Side-chain replacements in an antibody Fv modelled against a DUF1871 protein

The target was a DUF1871 domain-containing protein from Eubacteriales, possibly a single domain of it: MDDRYFRIVDRCLLDWDVMQLFPGAPQDEYEAEAYAIAARLPDCRCESDVQQCLYEVFAAAFGELAPERDACKKTAERIWAEIKA

The starting design was an antibody Fv with these heavy-chain and light-chain variable domains: VH: EVQLQESGPSLVKPSQTLSLTCSVTGDSDPDSSISWIRKFPGNKLEYMGYIITLGGVLYHPSLKSRISITRDTSKNQYYLQLNSVTTEDTATYYCARRNLPYWGQGTSVTVSS VL: DIVLTQSPATLSVTPGDSVSLSCRASQSIDLIIHWYQQKSHESPRLLIKYTTILISGIPSRFSGSGSGTDFTLSINSVETEDFGMYFCQQVWRAPKTFGGGTKLEIK

Modelled complex:
């Protein structure tokens, strides 16, 4: 596991807060999703791959409550830009 | 330190509704997701479902027709309602945070005539 | 549902032995598995999160490994306080599921 990838994803998910859990939730509320996404990032070749990864991880974790794929686009772009910086 | 405590009846008759309360203390803003888990005789654990901050719920498919998880935001309490219970619902019931190690102590419920 | 199969169901050991407890998933769960210990009349206690990360306060004799579908909890030199039930939990896909458990008992 790349700790840098985890830290980038975790911060982006906290800022995004797509499930609207903050400010009430503990800071590690998205930790499982961040680990799952970070583990897949080495296999991503473009922003669209990251977008699909976000979508699949949140769909797996939150089921019918999860965001649609289009809602993941901006956060995917941010993650991709930060891992390439 | 966050603490969760389950409360409710220890004995429920078949066909009745099981109602349990989870009280959360020690967290100044405990809006995180709360889960209900049960442990059957024989040590089998089942994740029943959870409720997130805005009231959305996700239930185990096998329970969806008879389970309700709700919250009273003013009391920092979470509720499990399980309708039409049978002896197979006899278990120890726990509330827990969705992604954290904090579990309640558990409450033992027997469903018996 | 993702089924987790734990083996063996019971493991009888003498204090000082080193042991490995297996958890096999019916489909890939990446690295998103937790290990719990539960003693009689107690709530489950989280030992390892995300396959390998030891929880603060848990002795370093506990370790976790694996990926995909095959996961292992290892205890190096079992102590008398370690006897009890051990459960794996996948937190990758709803509904979250637990393994059937392994009972670690004194020989």
């Amino acid at each position: 596991m790349d700790d840098r990838y985890f830290r980038i994803v975790d911060r982006c998910l906290l800022d995004w807060d797509v499930m609207q859990l903050f400010p009430g939730a503990p800071q590690d509320e998205y930790e499982a999703e961040a680990y799952a996404i970070a583990a897949r990032l080495p296999d991503c070749r473009c922003e669209s791959d990251v977008q699909q990864c976000l979508y699949e991880v949140f769909a797996a974790a939150f089921g019918e409550l999860a965001p649609e794929r289009d809602a993941c686009k901006k956060t995917a772009e941010r993650i991709w830009a930060e891992i390439k910086a | 330190e966050v603490q969760l405590q389950e409360s409710g009846p220890s004995l429920v008759k078949p066909s009745q509704t099981l109602s349990l309360t989870c009280s959360v203390t020690g967290d100044s803003d405990p809006d995180s997701s709360i889960s209900w888990i049960r442990k059957f005789p024989g040590n089998k654990l089942e994740y029943m479902g959870y409720i997130i901050t805005l009231g959305g719920v996700l239930y185990h498919p096998s329970l969806k027709s008879r389970i309700s998880i709700t919250r009273d935001t003013s009391k920092n309490q979470y509720y499990l309602q399980l309708n039409s219970v049978t002896t197979e619902d006899t278990a120890t019931y726990y509330c827990a945070r969705r992604n954290l190690p904090y579990w309640g102590q558990g409450t033992s419920v027997t469903v018996s005539s | 549902d993702i089924v987790l199969t734990q083996s063996p169901a019971t493991l009888s050991v003498t204090p000082g032995d080193s042991v490995s407890l297996s958890c096999r998933a019916s489909q890939s769960i990446d690295l998103i598995i937790h290990w719990y210990q539960q003693k009689s009349h107690e709530s489950p206690r989280l030992l390892i999160k995300y396959t390998t990360i030891l929880i603060s306060g848990i002795p370093s004799r506990f370790s976790g490994s694996g990926s995909g579908t095959d996961f292992t909890l290892s205890i190096n030199s079992v102590e008398t306080e370690d006897f009890g039930m051990y459960f794996c939990q996948q937190v990758w896909r709803a509904p979250k599921t637990f393994g059937g458990g392994t009972k670690l008992e004194i020989k």

The site on the target comprised a loop running from Met19 to Asp28, a helical face from Glu29 to Arg40, and a helix end and adjoining loop from Ala60 to Leu65. The heavy chain lay mainly against the loops, and the light chain against the helices. Residues are numbered sequentially along each chain, not by an antibody scheme. Nothing was measured in a lab: every structure and outcome was computed. Each step was made on, and compared with, the working design, meaning the best one so far.

The first step tried heavy-chain Ser33→Lys and Ile52→Val, and predicted binding dropped sharply. Ser33, in CDR-H1, had grazed target Leu21 and Glu29, while Ile52, in CDR-H2, had rested against target Leu21 and Leu65. The variant could not be placed reliably on the target. A long lysine may have crowded the interface, or the shorter valine may have weakened a hydrophobic contact. Neither was kept.

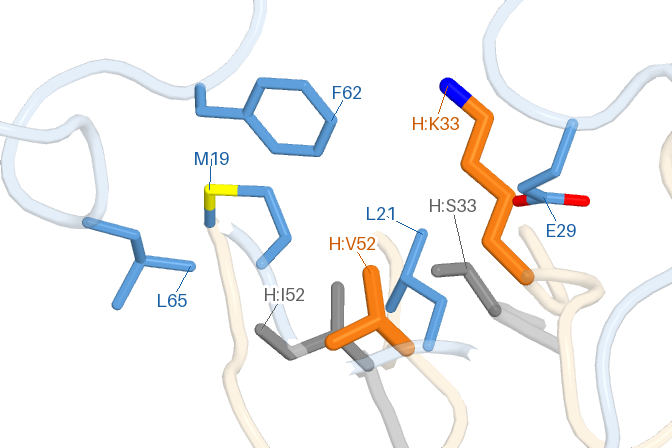
Heavy-chain Ser33→Lys and Ile52→Val laid onto the earlier design's pose near target Leu21, Glu29 and Leu65, with old side chains gray, new ones orange and target residues blue. The close-ups each come from a single predicted structure, whose polar contacts are dashed; some don't hold up in repeat predictions, and the text doesn't count them.

Under heavy-chain Val57→Thr, the modelled affinity hardly moved. Both side chains only brushed target Glu64 and Leu65, so exchanging a methyl for a hydroxyl at this edge of CDR-H2 probably had little to disturb. Val57 stayed.

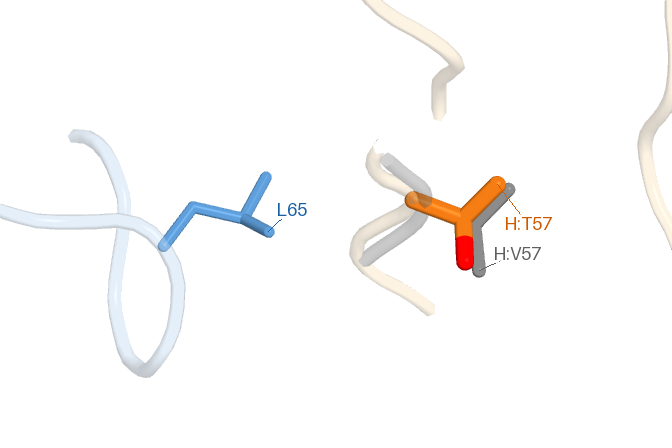
Heavy-chain Val57→Thr beside target Leu65.

Light-chain Tyr50→Val came next, and gave a much looser predicted binder. This CDR-L2 tyrosine had lain against target Glu31, Ala32 and Tyr35, hydrogen bonding to Glu31 and to the backbone of Ala32. Valine has neither the broad ring nor the hydroxyl, which plausibly explains why no dependable binding pose emerged. The tyrosine was retained.

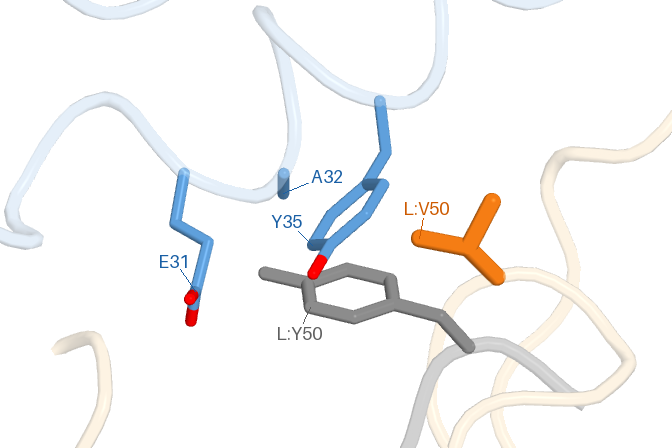
Light-chain Tyr50→Val beside target Glu31, Ala32 and Tyr35.

The variant with heavy-chain Ser32→Ala and Thr53→Gly was expected to bind more strongly. Where Ser32 had skimmed target Gly24, the alanine settled against target Pro26, a nonpolar ring well suited to a methyl group. Heavy-chain Asp29 reached Pro26 too. Glycine gave up most of the threonine's contact with target Leu21, but may have left the loops room to fit more closely. The pair entered the working design, with the credit undivided.

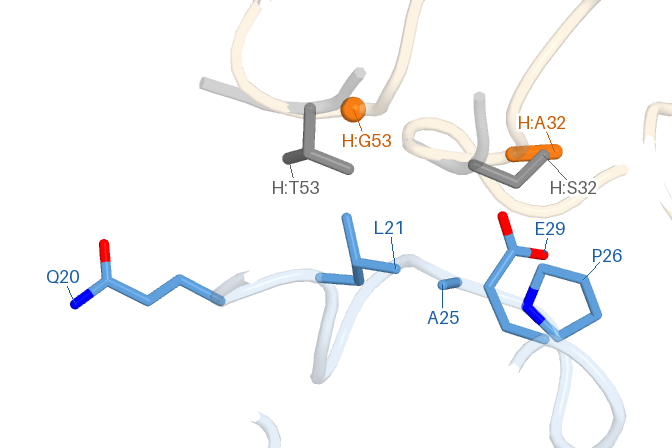
Heavy-chain Ser32→Ala and Thr53→Gly near target Leu21, Ala25 and Pro26.

With light-chain Asp30→Leu, predicted binding rose. The CDR-L1 aspartate had formed a salt bridge with target Arg40. Leucine instead leaned on target Ala36 and Arg40, while light-chain Trp92 lost its contact with that arginine. An exposed salt bridge often yields little, because water solvates both charges well, and covering the alanine and the arginine's hydrocarbon stem may have been worth more. Leu30 was carried forward.

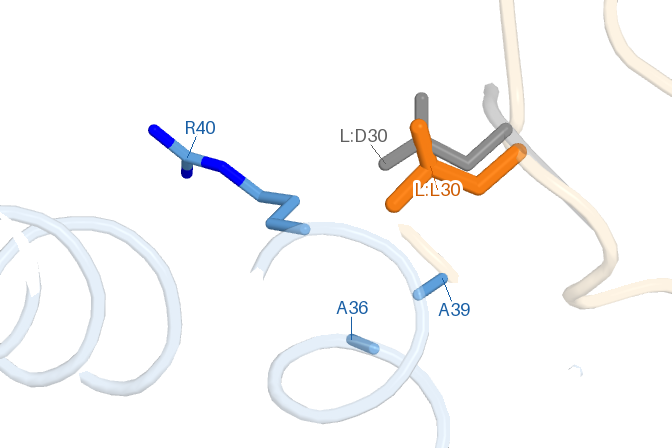
Light-chain Asp30→Leu beside target Ala36, Ala39 and Arg40.

Under heavy-chain Leu54→Asn, the computed affinity moved upward. The CDR-H2 leucine had rested on target Gln20, whereas asparagine hydrogen bonded to the backbone of target Met19 and sat against Leu21. Loops leave backbone groups exposed, and a short amide seemed a better partner for them than a hydrocarbon. Although heavy-chain Ser33 lost a backbone hydrogen bond to target Glu29, Asn54 joined the working design.

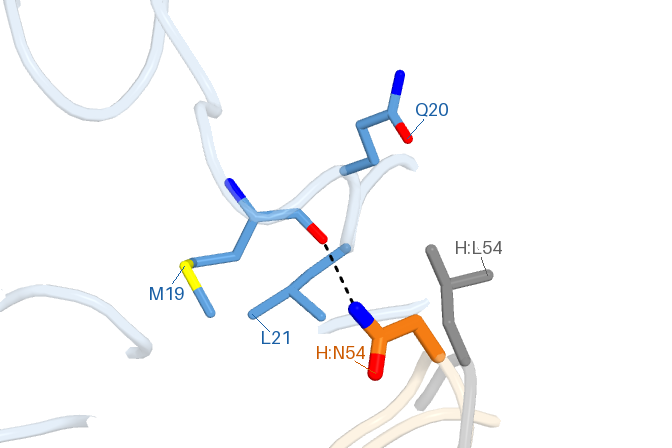
Heavy-chain Leu54→Asn beside target Met19, Gln20 and Leu21.

Heavy-chain Ala32→Leu and Gly56→Asp together gave a binder predicted to be about as tight as the working design. Leucine met target Pro26 as alanine had, aspartate made fuller contact with target Leu65 than glycine had, and heavy-chain Arg97 gained a salt bridge to target Asp28. Placing a charge against a leucine may have offset any benefit, though the contacts did not settle this. Neither replacement was adopted.

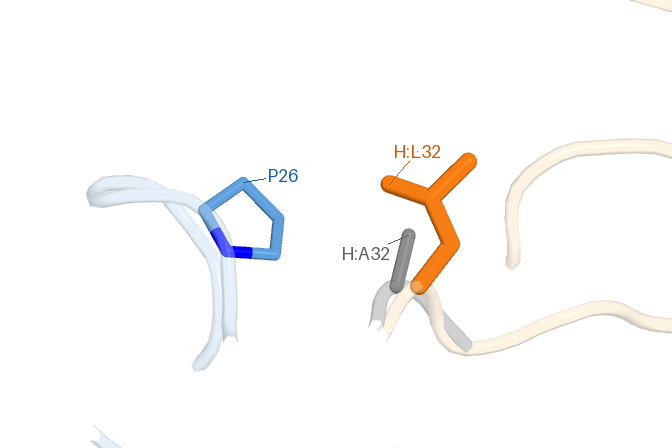
Heavy-chain Ala32→Leu beside target Pro26.

The variant with heavy-chain Asp29→Tyr and Tyr50→Gln was predicted to bind more strongly. Aspartate had touched target Ala25 and Pro26, and the tyrosine ring covered Gly24 as well, a flat, largely nonpolar stretch that should suit an aromatic. Gln50, in CDR-H2, lost the old hydrogen bond to the backbone of target Ala61 and found no lasting partner. Elsewhere on the heavy chain, Asp31 gained contact with target Ala25, Leu58 gained it with target Leu65, and Arg98 shifted its salt bridge from target Glu29 to Glu33. Both replacements were kept, their separate effects unknown.

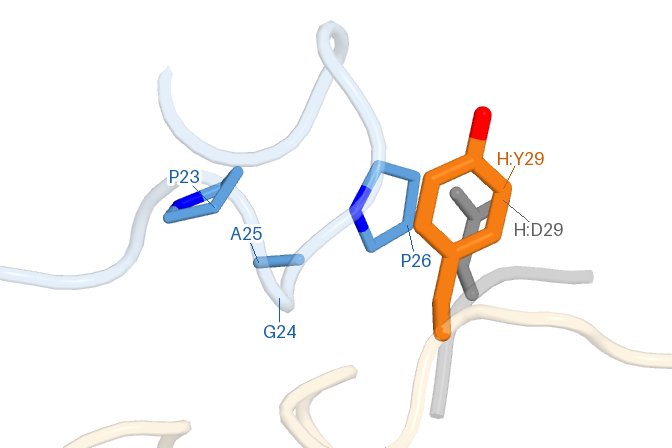
Heavy-chain Asp29→Tyr beside target Gly24, Ala25 and Pro26.

When heavy-chain Gly53→Arg and Leu100→Ser were tried, modelled binding fell steeply. Arginine reached target Leu21, Gly24 and Ala25 and hydrogen bonded to the Leu21 backbone, and light-chain Leu31 gained contact with target Tyr35. However, heavy-chain Pro30 and Asp31 came away from target Gly24, breaking the backbone hydrogen bond from Asp31. In CDR-H3, serine lost the leucine's faint contact with target Asp28. The arginine may have displaced CDR-H1, but the serine could also have contributed. Both were discarded.

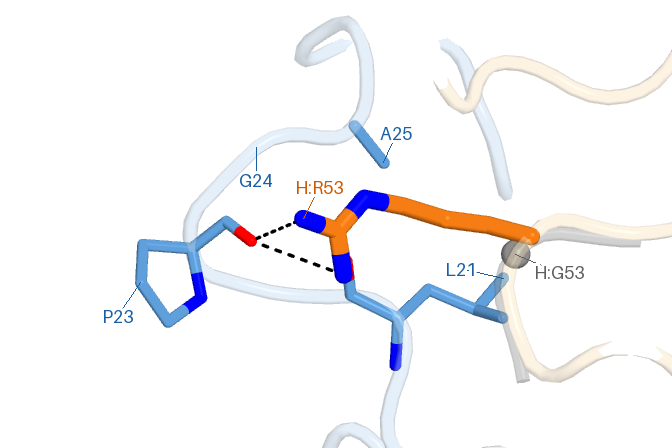
Heavy-chain Gly53→Arg beside target Leu21, Gly24 and Ala25.

Under heavy-chain Asp31→Asn, predicted affinity stayed about level. Asparagine preserved the backbone hydrogen bond to target Gly24 and the contacts with Gly24 and Ala25, and added a hydrogen bond to the backbone of target Leu21. That addition may merely have replaced a bond to water. Asp31 remained.

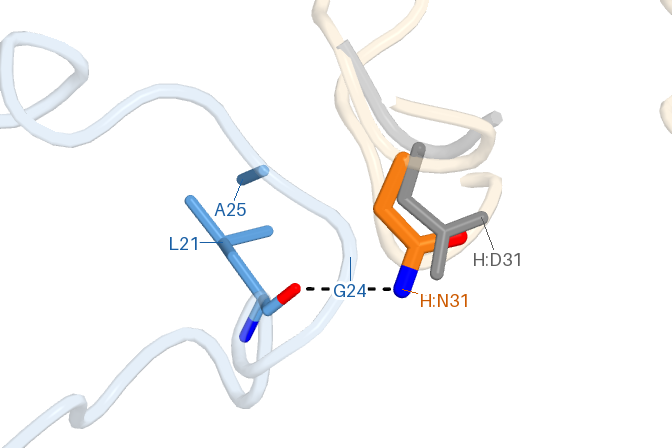
Heavy-chain Asp31→Asn beside target Leu21, Gly24 and Ala25.

Light-chain Arg93→Lys yielded a binder modelled to be as tight as the working design. Both CDR-L3 residues lay against target Ala60, suggesting that either long stem could serve and that the type of charged tip mattered little. Arg93 was left in place.

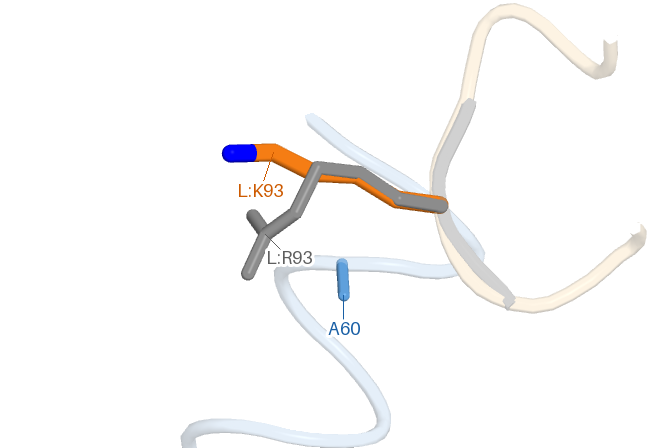
Light-chain Arg93→Lys beside target Ala60.

The variant with heavy-chain Tyr29→Phe and light-chain Trp92→Tyr was expected to bind more strongly. Phenylalanine covered target Gly24, Ala25 and Pro26 just as tyrosine had. In CDR-L3, tryptophan had touched target Ala36, Val57 and Ala60, whereas the smaller tyrosine touched only Ala36. These contacts did not explain the gain. Both replacements passed into the working design.

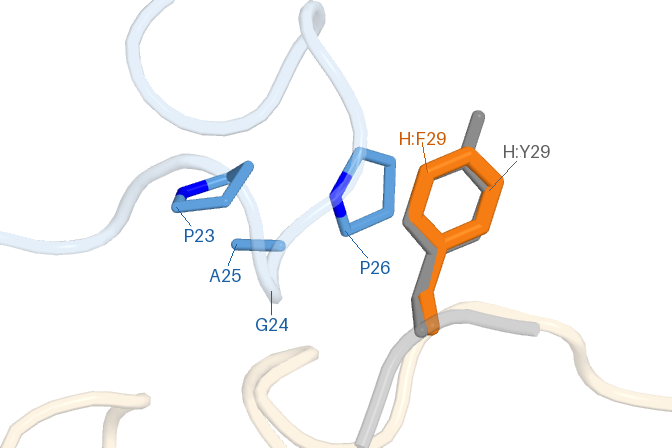
Heavy-chain Tyr29→Phe beside target Gly24, Ala25 and Pro26.

With heavy-chain Arg98→Tyr, computed binding held steady. By then this CDR-H3 arginine was resting against target Glu29 without a persistent salt bridge, and tyrosine only glanced off target Glu29, Ala32 and Glu33. Despite the acidic surroundings, the positive charge appeared dispensable. The working design kept Arg98.

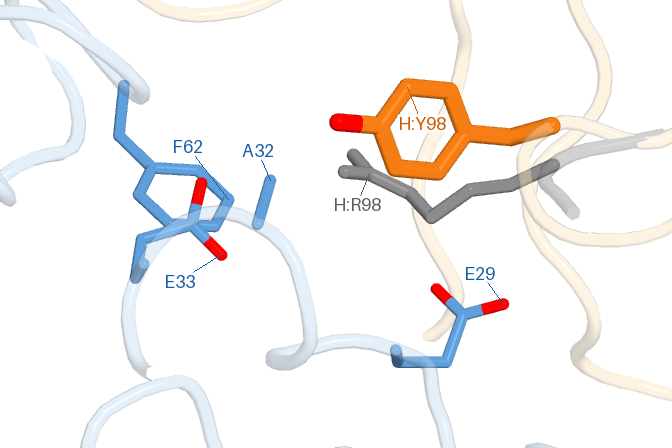
Heavy-chain Arg98→Tyr near target Glu29, Ala32 and Glu33.

Under heavy-chain Gly53→Gln, the predicted affinity moved downward. Glycine had scarcely met target Leu21, while glutamine pressed against Leu21, Gly24 and Ala25. At the same time, heavy-chain Pro30 lost contact with target Gly24, and heavy-chain Asp31 lost its close fit against Gly24 and Ala25. This echoed the arginine variant, now without a second replacement, and suggested that a long side chain here competed with CDR-H1 for the same surface. Gly53 stayed.

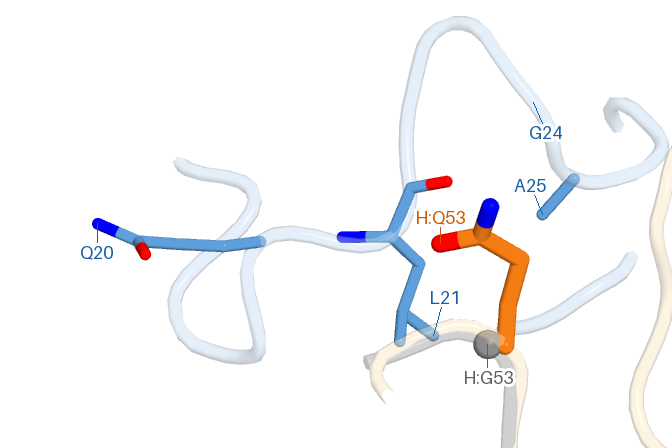
Heavy-chain Gly53→Gln beside target Leu21, Gly24 and Ala25.

Heavy-chain Ala32→Pro with light-chain Tyr50→Arg gave a far looser binder in the prediction. Proline only grazed target Gly24 and Pro26, where alanine had sat against Pro26, and heavy-chain Asp31 left target Ala25. Arginine touched target Glu31 and Tyr35, forming a salt bridge with the first and a hydrogen bond with the second. Yet it lacked the tyrosine's contact and backbone hydrogen bond with target Ala32, and light-chain Ile53 came off target Tyr35. Losing the ring fitted the earlier valine result, although proline may also have distorted CDR-H1. Neither was kept.

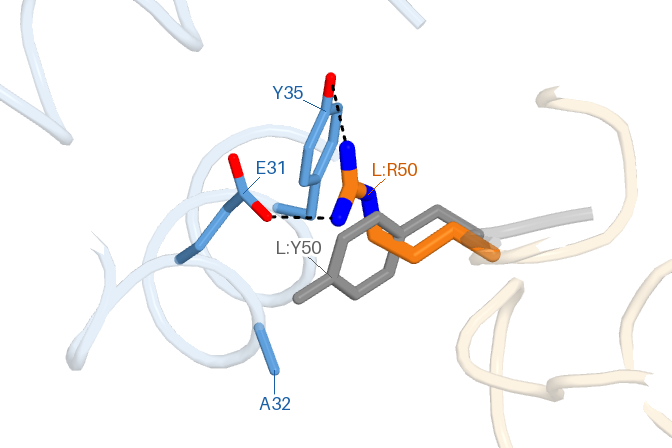
Light-chain Tyr50→Arg beside target Glu31, Ala32 and Tyr35.

The light-chain Ile53→Phe variant was expected to bind about as strongly as the working design. Both CDR-L2 side chains leaned on target Tyr35, so hydrophobic contact seemed sufficient, with no evident reward for an aromatic ring. Ile53 remained.

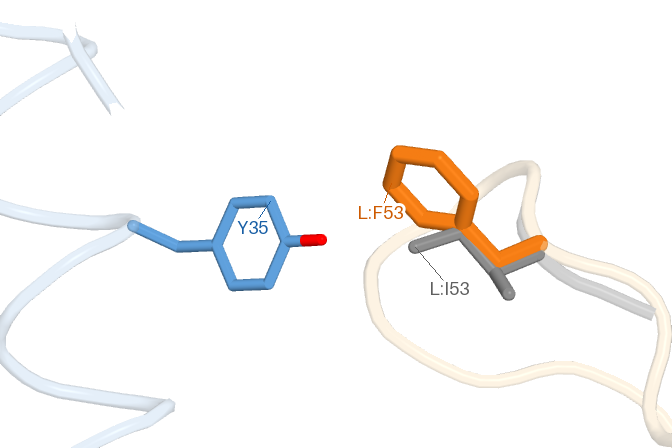
Light-chain Ile53→Phe beside target Tyr35.

When heavy-chain Phe29→Tyr and Asp31→Asn were tried, predicted binding was essentially unchanged. Either ring covered target Gly24, Ala25 and Pro26, and asparagine again added its hydrogen bond to the target Leu21 backbone. Since Asp31→Asn alone had been neutral, the hydroxyl at position 29 probably mattered little. That hinted that light-chain Trp92→Tyr had driven the earlier paired gain, though it was never tested alone. Neither replacement was adopted.

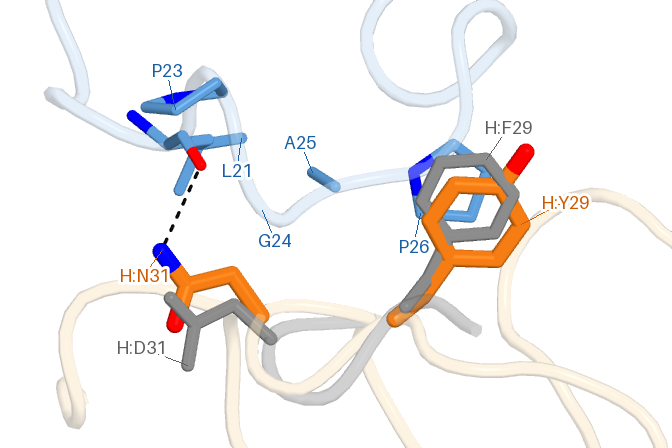
Heavy-chain Phe29→Tyr and Asp31→Asn beside target Leu21, Gly24, Ala25 and Pro26.

The best design overall carried heavy-chain Asp29→Phe, Ser32→Ala, Tyr50→Gln, Thr53→Gly and Leu54→Asn, with light-chain Asp30→Leu and Trp92→Tyr. It had a confidently modelled interface and was predicted to bind far better than the starting design.

Its sequences were: VH: EVQLQESGPSLVKPSQTLSLTCSVTGDSFPDASISWIRKFPGNKLEYMGQIIGNGGVLYHPSLKSRISITRDTSKNQYYLQLNSVTTEDTATYYCARRNLPYWGQGTSVTVSS VL: DIVLTQSPATLSVTPGDSVSLSCRASQSILLIIHWYQQKSHESPRLLIKYTTILISGIPSRFSGSGSGTDFTLSINSVETEDFGMYFCQQVYRAPKTFGGGTKLEIK

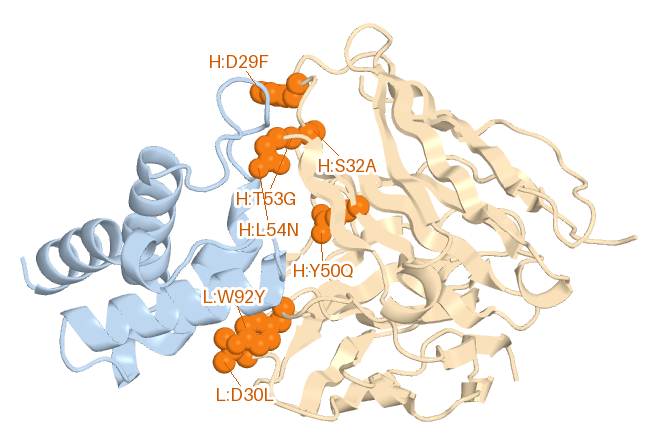
The whole final complex, with the target pale blue, the binder pale orange and side chains that differ from the start shown as orange spheres.

On the target's first loop, the predictions favored CDR-H1 lying close over Gly24, Ala25 and Pro26. That meant an aromatic ring at heavy-chain 29, Asp or Asn at heavy-chain 31 with its backbone bonded to the target, and Ala at heavy-chain 32, where Leu also seemed tolerated. They favored glycine at heavy-chain 53 and a short amide at heavy-chain 54 for the backbone of target Met19. Hydrophobic heavy-chain Ile52 and Leu58 covered target Phe62 and Leu65, though neither was tested alone.

On the helical face, the predictions favored tyrosine at light-chain 50, supplying both a ring and hydrogen bonds to target Glu31 and Ala32. They also favored leucine over aspartate at light-chain 30, against target Ala36 and Arg40, and less certainly tyrosine over tryptophan at light-chain 92. Heavy-chain 57 and 98 and light-chain 53 and 93 accepted the alternatives tried. The changes to avoid were removing light-chain Tyr50, placing a long side chain at heavy-chain 53, and combining heavy-chain Lys33 with Val52. Added hydrogen bonds and salt bridges did not reliably help, and the predictions favored keeping the fit at target Gly24 and Ala32 over gaining new contacts at its expense.